The target is the methanogenesis regulatory histidine kinase FilI of Methanothrix harundinacea: RDRLLSASAAASYSLLVNYDIDQIIIDVLQLLGEAVEADRAYIFENQTVDGEVLMSQRYEWTKGEVEPQINNPVLQSLPYHPDSSTFYEIISRGRPYVGLVKDLPESERAYLAPQGIVSILIVPIFVEDRLWGFIGFDDCHRERFWSNGEISVLQVAAGSIGGAFIR

The starting binder is a nanobody (VHH): DVQLVESGGGLVQPGGSLRLSCAASGFTFSRYQMGWFRQAPGKEREFIGAISRSGGKTYYADSEKGRFTISRDNSKNTLYLQMNSLRPEDTAVYYCAASKFWTDFYEYDYWGQGTLVTVSS

Backbone model:
């Protein structure tokens, strides 16, 4: 917990003082991912194409020998399916999405399980009241319990990331 | 009609032990993660810990190191909290709750009415 608070503070500072946002985001993902002991940390960005919101992975940090997903084409221009999926409904209202992959609907399991994900945490990123995208954390080994304290700190970090994208 | 009914509360001396039970009915108990919470007079409700649907995994809040043990018996639709080495600061109303999510971040779906535990000499 103390490590996560320290990592969140360091991440927020880096986002305020540096202008190379692509490199800073990768460093932030490493700081946060290590602090929560995740196997992957990543950022997805939303795009609207012909009235449909799509998500695409833009940044990734992986722990050790965990299989990277940054070049996985399934994770580019991926629809949310808002009429049939609770994922979009939850995060578009500003709520984190927390789950064990085995318990998720098939629409999510289909692209999460092949990545080896056991437990997932998603925190939405808003820019000017618009759902810009999200930051996510994977545990590929454990049915990880994500506590309120961890999630609350990560929500603050997501806000700092959103603030950096405004600039 | 969903019900969660806690029992086993009462007066206990410091250093003593109590075992709380939570009887569940009106829903499929084995499909829910279960949690224990408590609320001391004048304080906010505090998360104690949770147990997975099968009972194979437990999680305890950092403040509850090693004195409390959560278990469940899905054949009896019952959740348990074993409390050892009780202290006056453990005096509270204890609640069981059911959730579909492995976290304490969301509000739980169903709540019991609570059972009072008083730790006093």
């Amino acid at each position: 917990r103390d490590r996560l608070l320290s990592a969140s503070a360091a991440a927020s500072y880096s986002l305020l003082v540096n202008y190379d946002i692509d490199q800073i985001i990768i460093d932030v993902l490493q700081l946060l991912g290590e602090a929560v002991e995740a196997d992957r940390a990543y950022i997805f960005e939303n795009q609207t194409v012909d009235g449909e919101v799509l998500m695409s992975q833009r940044y990734e940090w992986t722990k050790g020998e965990v299989e990277p997903q940054i070049n996985n084409p399934v994770l580019q221009s991926l629809p949310y399916h808002p009429d049939s999926s609770t994922f979009y409904e939850i995060i578009s209202r500003g709520r984190p999405y927390v789950g064990l992959v085995k318990d998720l609907p098939e629409s999510e399991r289909a692209y999460l399980a092949p990545q080896g994900i056991v437990s997932i945490l998603i925190v939405p990123i808003f820019v000017e009241d618009r759902l810009w995208g999200f930051i996510g954390f994977d545990d590929c080994h454990r049915e990880r319990f994500w506590s309120n304290g961890e999630i609350s700190v990560l929500q603050v970090a997501a806000g700092s990331i959103g603030g950096a994208f405004i600039r | 009609d969903v019900q969660l009914v806690e029992s086993g509360g009462g007066l206990v001396q410091p250093g003593g032990s109590l075992r709380l039970s939570c009887a569940a009915s009106g829903f499929t108990f084995s499909r829910y993660q279960m949690g224990w919470f408590r609320q001391a007079p004048g304080k906010e409700r505090e998360f104690i810990g949770a147990i997975s649907r099968s009972g194979g995994k437990t999680y305890y809040a950092d403040s509850e190191k090693g004195r409390f043990t959560i278990s469940r018996d899905n054949s009896k639709n019952t959740l348990y909290l074993q409390m050892n080495s009780l202290r006056p600061e453990d005096t509270a109303v204890y609640y069981c709750a059911a959730s579909k999510f492995w976290t304490d971040f969301y509000e739980y779906d169903y709540w019991g009415q609570g059972t009072l535990v008083t730790v006093s000499s």

The site on FilI combines a strand surface (Val98, Leu100), loops (Arg95, Pro96, Glu143 to Ser147) and helical residues (Asp103, Asn148, Ile151, Gln155). The nanobody meets it mainly through CDR3, helped by CDR2 and the framework. Numbering is sequential along each chain and follows no antibody scheme. All structures and binding outcomes here are predicted, and none is measured. Each round alters the parent sequence, meaning the best design so far.

Round 1. Binder Phe105, in CDR3, rests against target Pro96, Asn148, Ile151 and Gln155. Does predicted binding get better or worse with F105N?

Result: Much worse, most likely. No reliable bound arrangement emerges. A small polar amide probably cannot replace the ring on this partly hydrophobic patch.

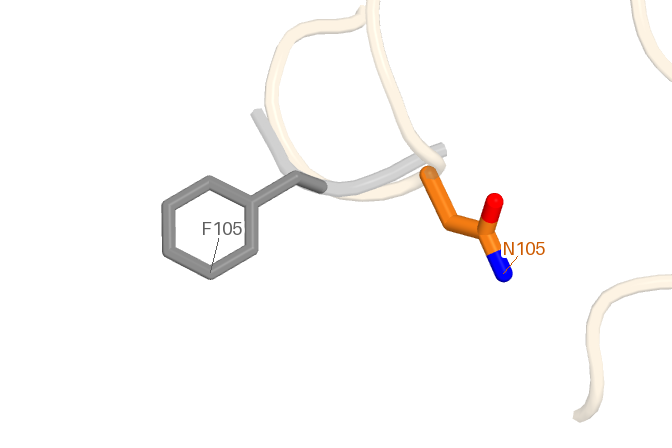
F105N with the old binder overlaid on the new pose and no target residue near enough to draw; close-ups show old side chains gray, new ones orange and target residues blue. Here and below, any dashes link polar atoms that lie close in one sampled model; the discussion ignores those that don't recur across predictions.

Round 2. Binder Trp102 contacts target Leu100 and Phe145 and hydrogen-bonds to the Glu143 backbone, while binder Phe105 covers the target's Pro96 patch. How would you characterise the effect of W102F with F105W?

Result: Unfavourable: predicted binding suffers greatly. The complex becomes uncertain. Phenylalanine lacks the indole's hydrogen-bond donor, and tryptophan may crowd position 105, but neither substitution can be blamed alone.

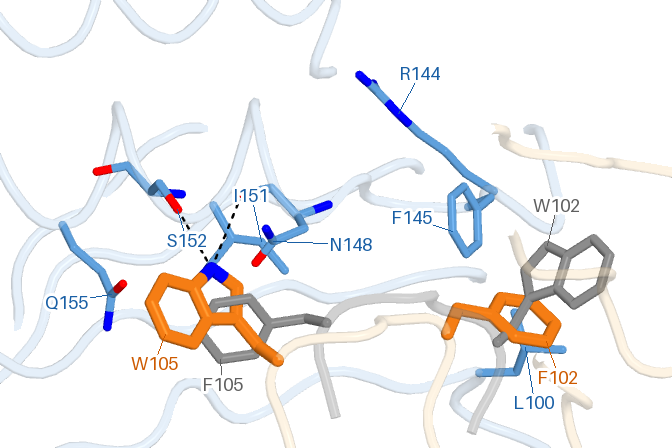
W102F and F105W near target Leu100, Phe145, Asn148, Ile151 and Gln155.

Round 3. Binder Tyr59, in CDR2, shares target Phe145 with binder Trp102. Does Y59F with W102V leave affinity intact?

Result: No, predicted affinity drops sharply. The binder has no convincing placement. Trading an indole for valine is the more drastic change, though losing the tyrosine hydroxyl could also matter.

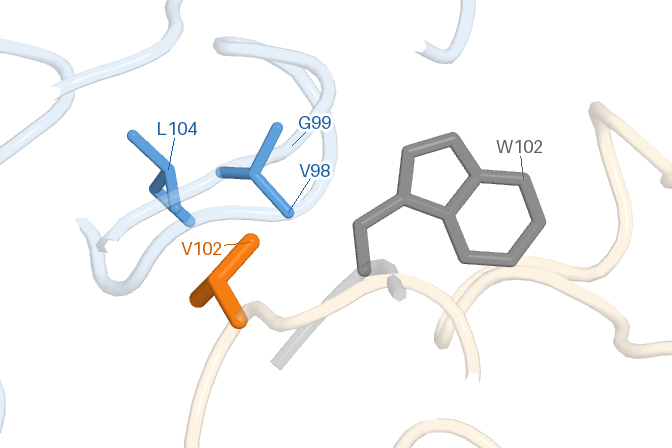
W102V near target Val98, Gly99 and Leu104, with the old binder overlaid on the new pose.

Round 4. Binder Arg53, in CDR2, forms a salt bridge with target Asp103, and binder Phe105 reaches target Gln155 at the edge of its patch. If the budget covers only variants that improve binding, does R53D with F105Y qualify?

Result: It qualifies; predicted binding goes up, and both substitutions enter the parent sequence. Tyr105 keeps the ring's contacts and adds a hydrogen bond to target Gln155, while Asp53 has no consistent partner. The new bond may help, but the two contributions cannot be separated.

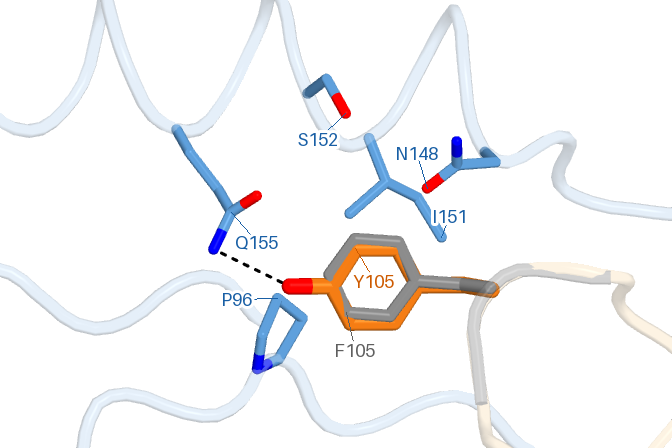
F105Y among target Pro96, Asn148, Ile151 and Gln155.

Round 5. Binder Tyr106, in CDR3, lies against target Arg95 and Val98 and hydrogen-bonds to the backbones of Pro96 and Val98. Is Y106F tolerated without loss of affinity?

Result: No, much of the predicted affinity is lost. The docking is no longer dependable. Only a hydroxyl is removed, suggesting that its bonding to the target backbone anchors the loop.

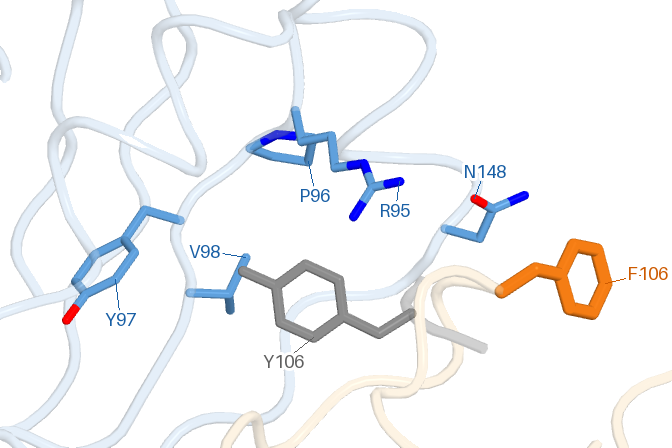
Y106F beside target Arg95, Pro96, Tyr97 and Val98.

Round 6. Binder Tyr59 leans on target Phe145. Can I order Y59W without worrying about losing binding?

Result: No, binding is predicted to fall steeply. No trustworthy complex forms, perhaps because the broader indole cannot fit among the binder residues surrounding target Phe145.

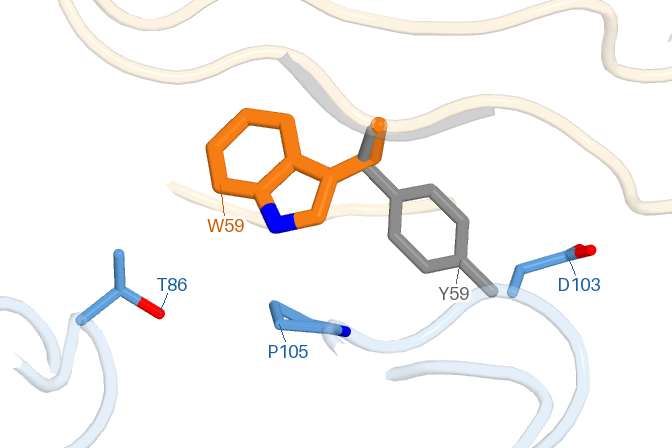
Y59W near target Thr86, Asp103 and Pro105, with the old binder overlaid on the new pose.

Round 7. Binder Gln33, in CDR1, only grazes target Leu100 and Asp103. Does binding get better or worse with Q33M?

Result: Most likely neither, by the prediction, so the parent sequence stays. Met33 just brushes target Asp103, and binder Trp102 loses its packing against target Leu100. Methionine presumably offers a carboxylate little.

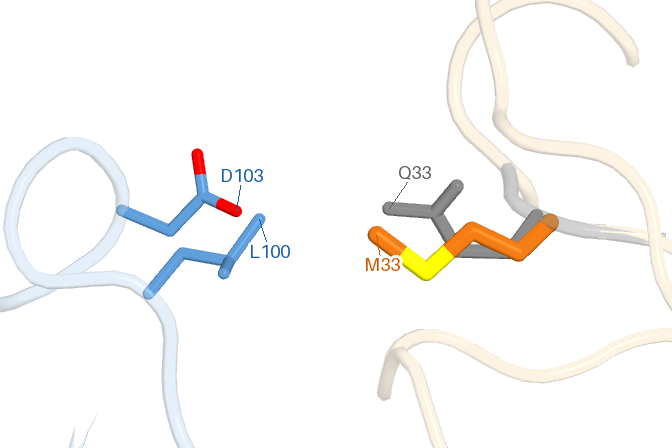
Q33M beside target Leu100 and Asp103.

Round 8. Binder Gln33 still sits at the fringe of target Leu100 and Asp103. How would you characterise the effect of Q33H?

Result: Favourable: predicted binding improves greatly, and His33 joins the parent sequence. It hydrogen-bonds to target Asp103, and binder Tyr59 gains contact with target Ser147. The rigid imidazole may present a donor more precisely than flexible glutamine, whereas methionine has none.

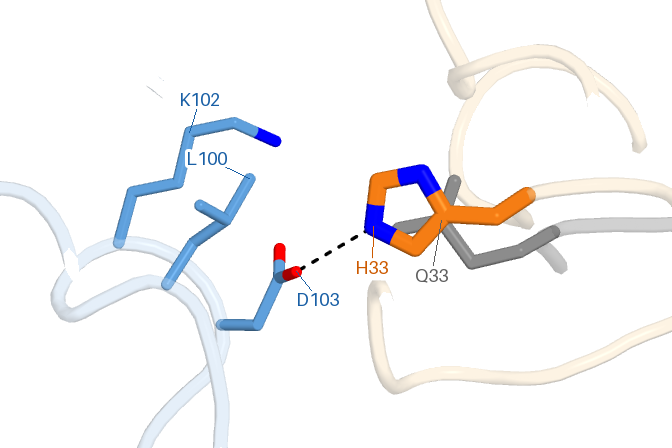
Q33H beside target Leu100, Lys102 and Asp103.

Round 9. Binder Asp104, in CDR3, fits against target Phe145, Ser147 and Asn148 and hydrogen-bonds to the Asn148 backbone. Does D104H leave affinity intact?

Result: No, computed affinity drops heavily. The binding geometry is left unresolved. A compact carboxylate suits a backbone amide near the start of a helix, and the larger histidine probably cannot reproduce that fit.

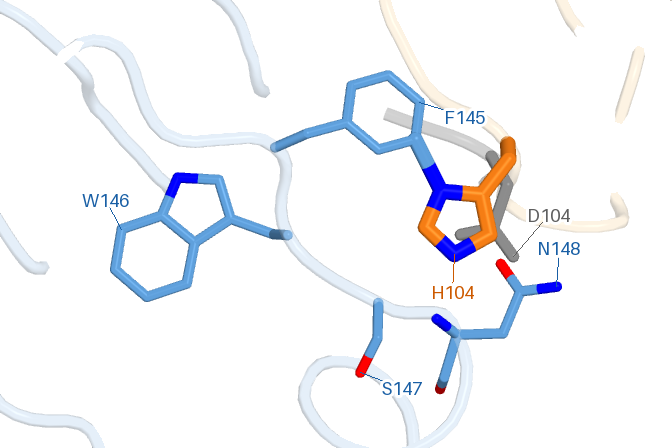
D104H beside target Phe145, Trp146, Ser147 and Asn148.

Round 10. Binder Tyr59 now touches target Phe145 and Ser147. With a budget only for improved binding, does Y59S qualify?

Result: It doesn't; predicted binding goes down slightly. Ser59 keeps target Phe145 but loses Ser147, while binder Trp102 gains target Arg144. Shrinking to serine seems to cost a little surface, a milder problem than accommodating tryptophan.

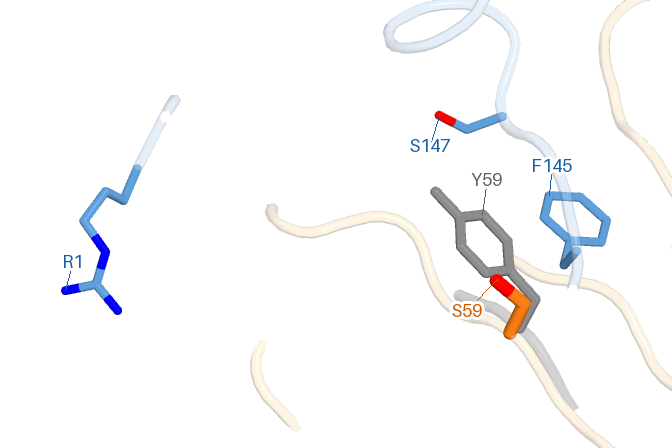
Y59S with target Arg1, Phe145 and Ser147.

Round 11. Binder Lys57, in CDR2, makes no lasting contact with the target. Is K57N tolerated without loss of affinity?

Result: Yes, and predicted affinity even improves, so the parent sequence takes Asn57. It hydrogen-bonds to target Glu143. A short amide may settle against that carboxylate more readily than a long, mobile lysine, despite lysine's complementary charge.

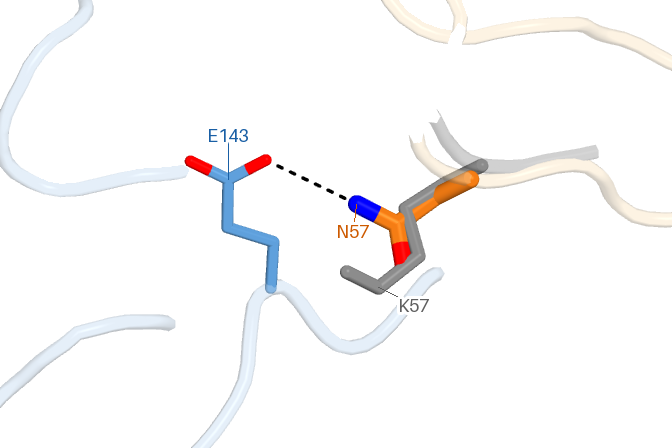
K57N beside target Glu143.

Round 12. Binder Tyr105 now covers target Pro96, Asn148 and Ile151, without its earlier bond to Gln155. Can I order Y105P without worrying about losing binding?

Result: No, binding is expected to weaken severely. No credible pose remains. Proline removes the aromatic surface and restricts the backbone, either of which could unsettle CDR3.

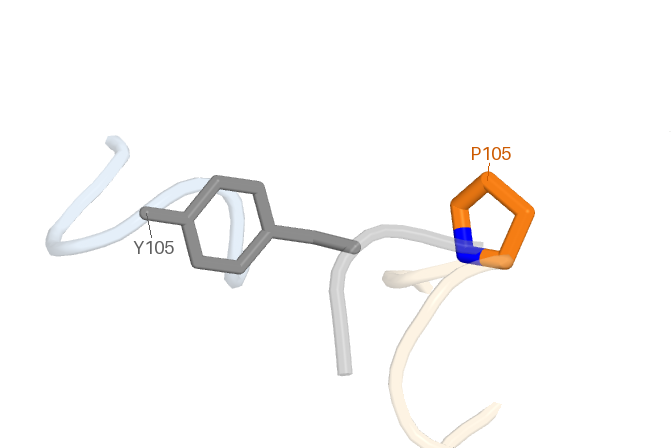
Y105P with the old binder overlaid on the new pose and no target residue near enough to draw.

Round 13. Binder Tyr59 meets target Phe145 and Ser147, and binder Tyr105 meets target Pro96, Asn148 and Ile151. Does binding get better or worse with Y59G plus Y105M?

Result: Much worse, according to the prediction. Gly59 scarcely reaches target Phe145, and Met105 keeps target Pro96 and Ile151 but loses Asn148. Binder Asp62 also loses its salt bridge to target Arg1. Binder His33 and Tyr106 gain packing against target Asp103 and Pro96 respectively, apparently too little to offset the removal of both rings.

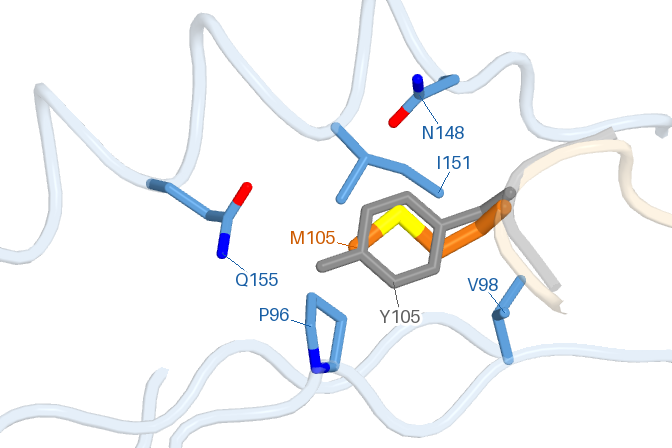
Y105M among target Pro96, Val98, Asn148 and Ile151.

Round 14. Binder Trp102 spans target Leu100, Phe145 and the Glu143 backbone, while binder Tyr106 holds the target backbone at Pro96 and Val98. How would you characterise the effect of W102V with Y106W?

Result: Unfavourable: modelled binding suffers badly. The binder cannot be placed with confidence. Both substitutions could disrupt hydrogen bonds to the target backbone, and their separate costs are unknown.

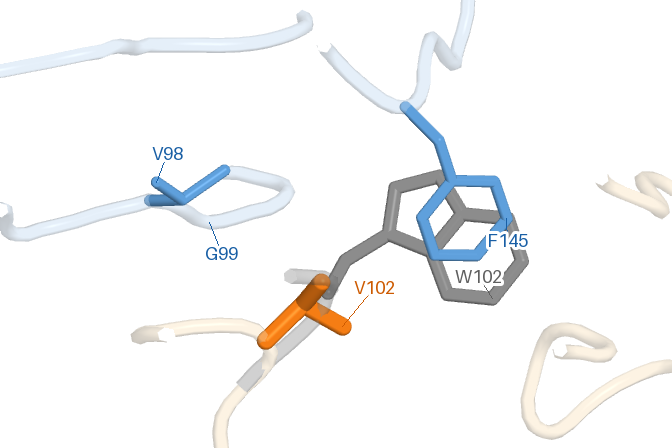
W102V near target Val98, Gly99 and Phe145, with the old binder overlaid on the new pose.

The best design comes from round 11, carries Q33H, R53D, K57N and F105Y, and is predicted to bind far better than the start, with a confidently modelled interface: DVQLVESGGGLVQPGGSLRLSCAASGFTFSRYHMGWFRQAPGKEREFIGAISDSGGNTYYADSEKGRFTISRDNSKNTLYLQMNSLRPEDTAVYYCAASKFWTDYYEYDYWGQGTLVTVSS

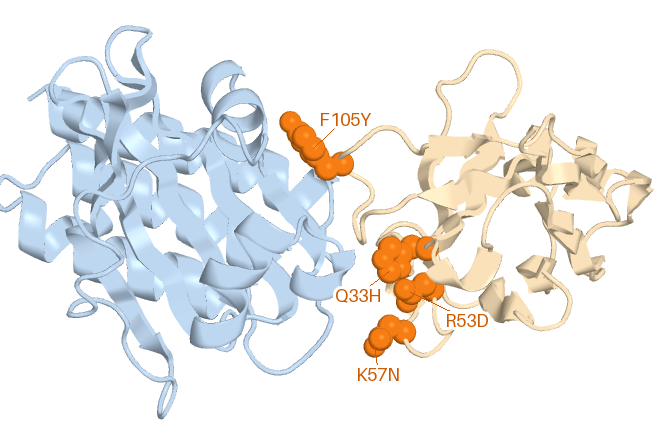
The whole final complex, with the target pale blue, the binder pale orange and side chains that differ from the start as orange spheres.

The predictions favour a binder built around CDR3. They prefer tryptophan at 102 against target Leu100 and Phe145, a compact aspartate at 104, a tyrosine or phenylalanine ring at 105 over target Pro96 and Ile151, and tyrosine with its hydroxyl at 106. Binder Trp102, Thr103, Asp104 and Tyr106 all hydrogen-bond to the target backbone. Binder Phe47, Ala50 and Tyr59 surround target Phe145, and binder Asp62 pairs with target Arg1, although positions 47, 50, 62 and 103 of the binder are never varied.

At the rim, the predictions favour compact donors facing the target's acids: binder His33 for Asp103 and binder Asn57 for Glu143. Binder Asp53 is of uncertain value, since it ends up in a salt bridge with target Lys102 but also close to those same acids. The changes to avoid are extra bulk at binder positions 59 and 104, loss of the ring at 105 or the hydroxyl at 106, and probably replacement of Trp102, which is tested only alongside other substitutions.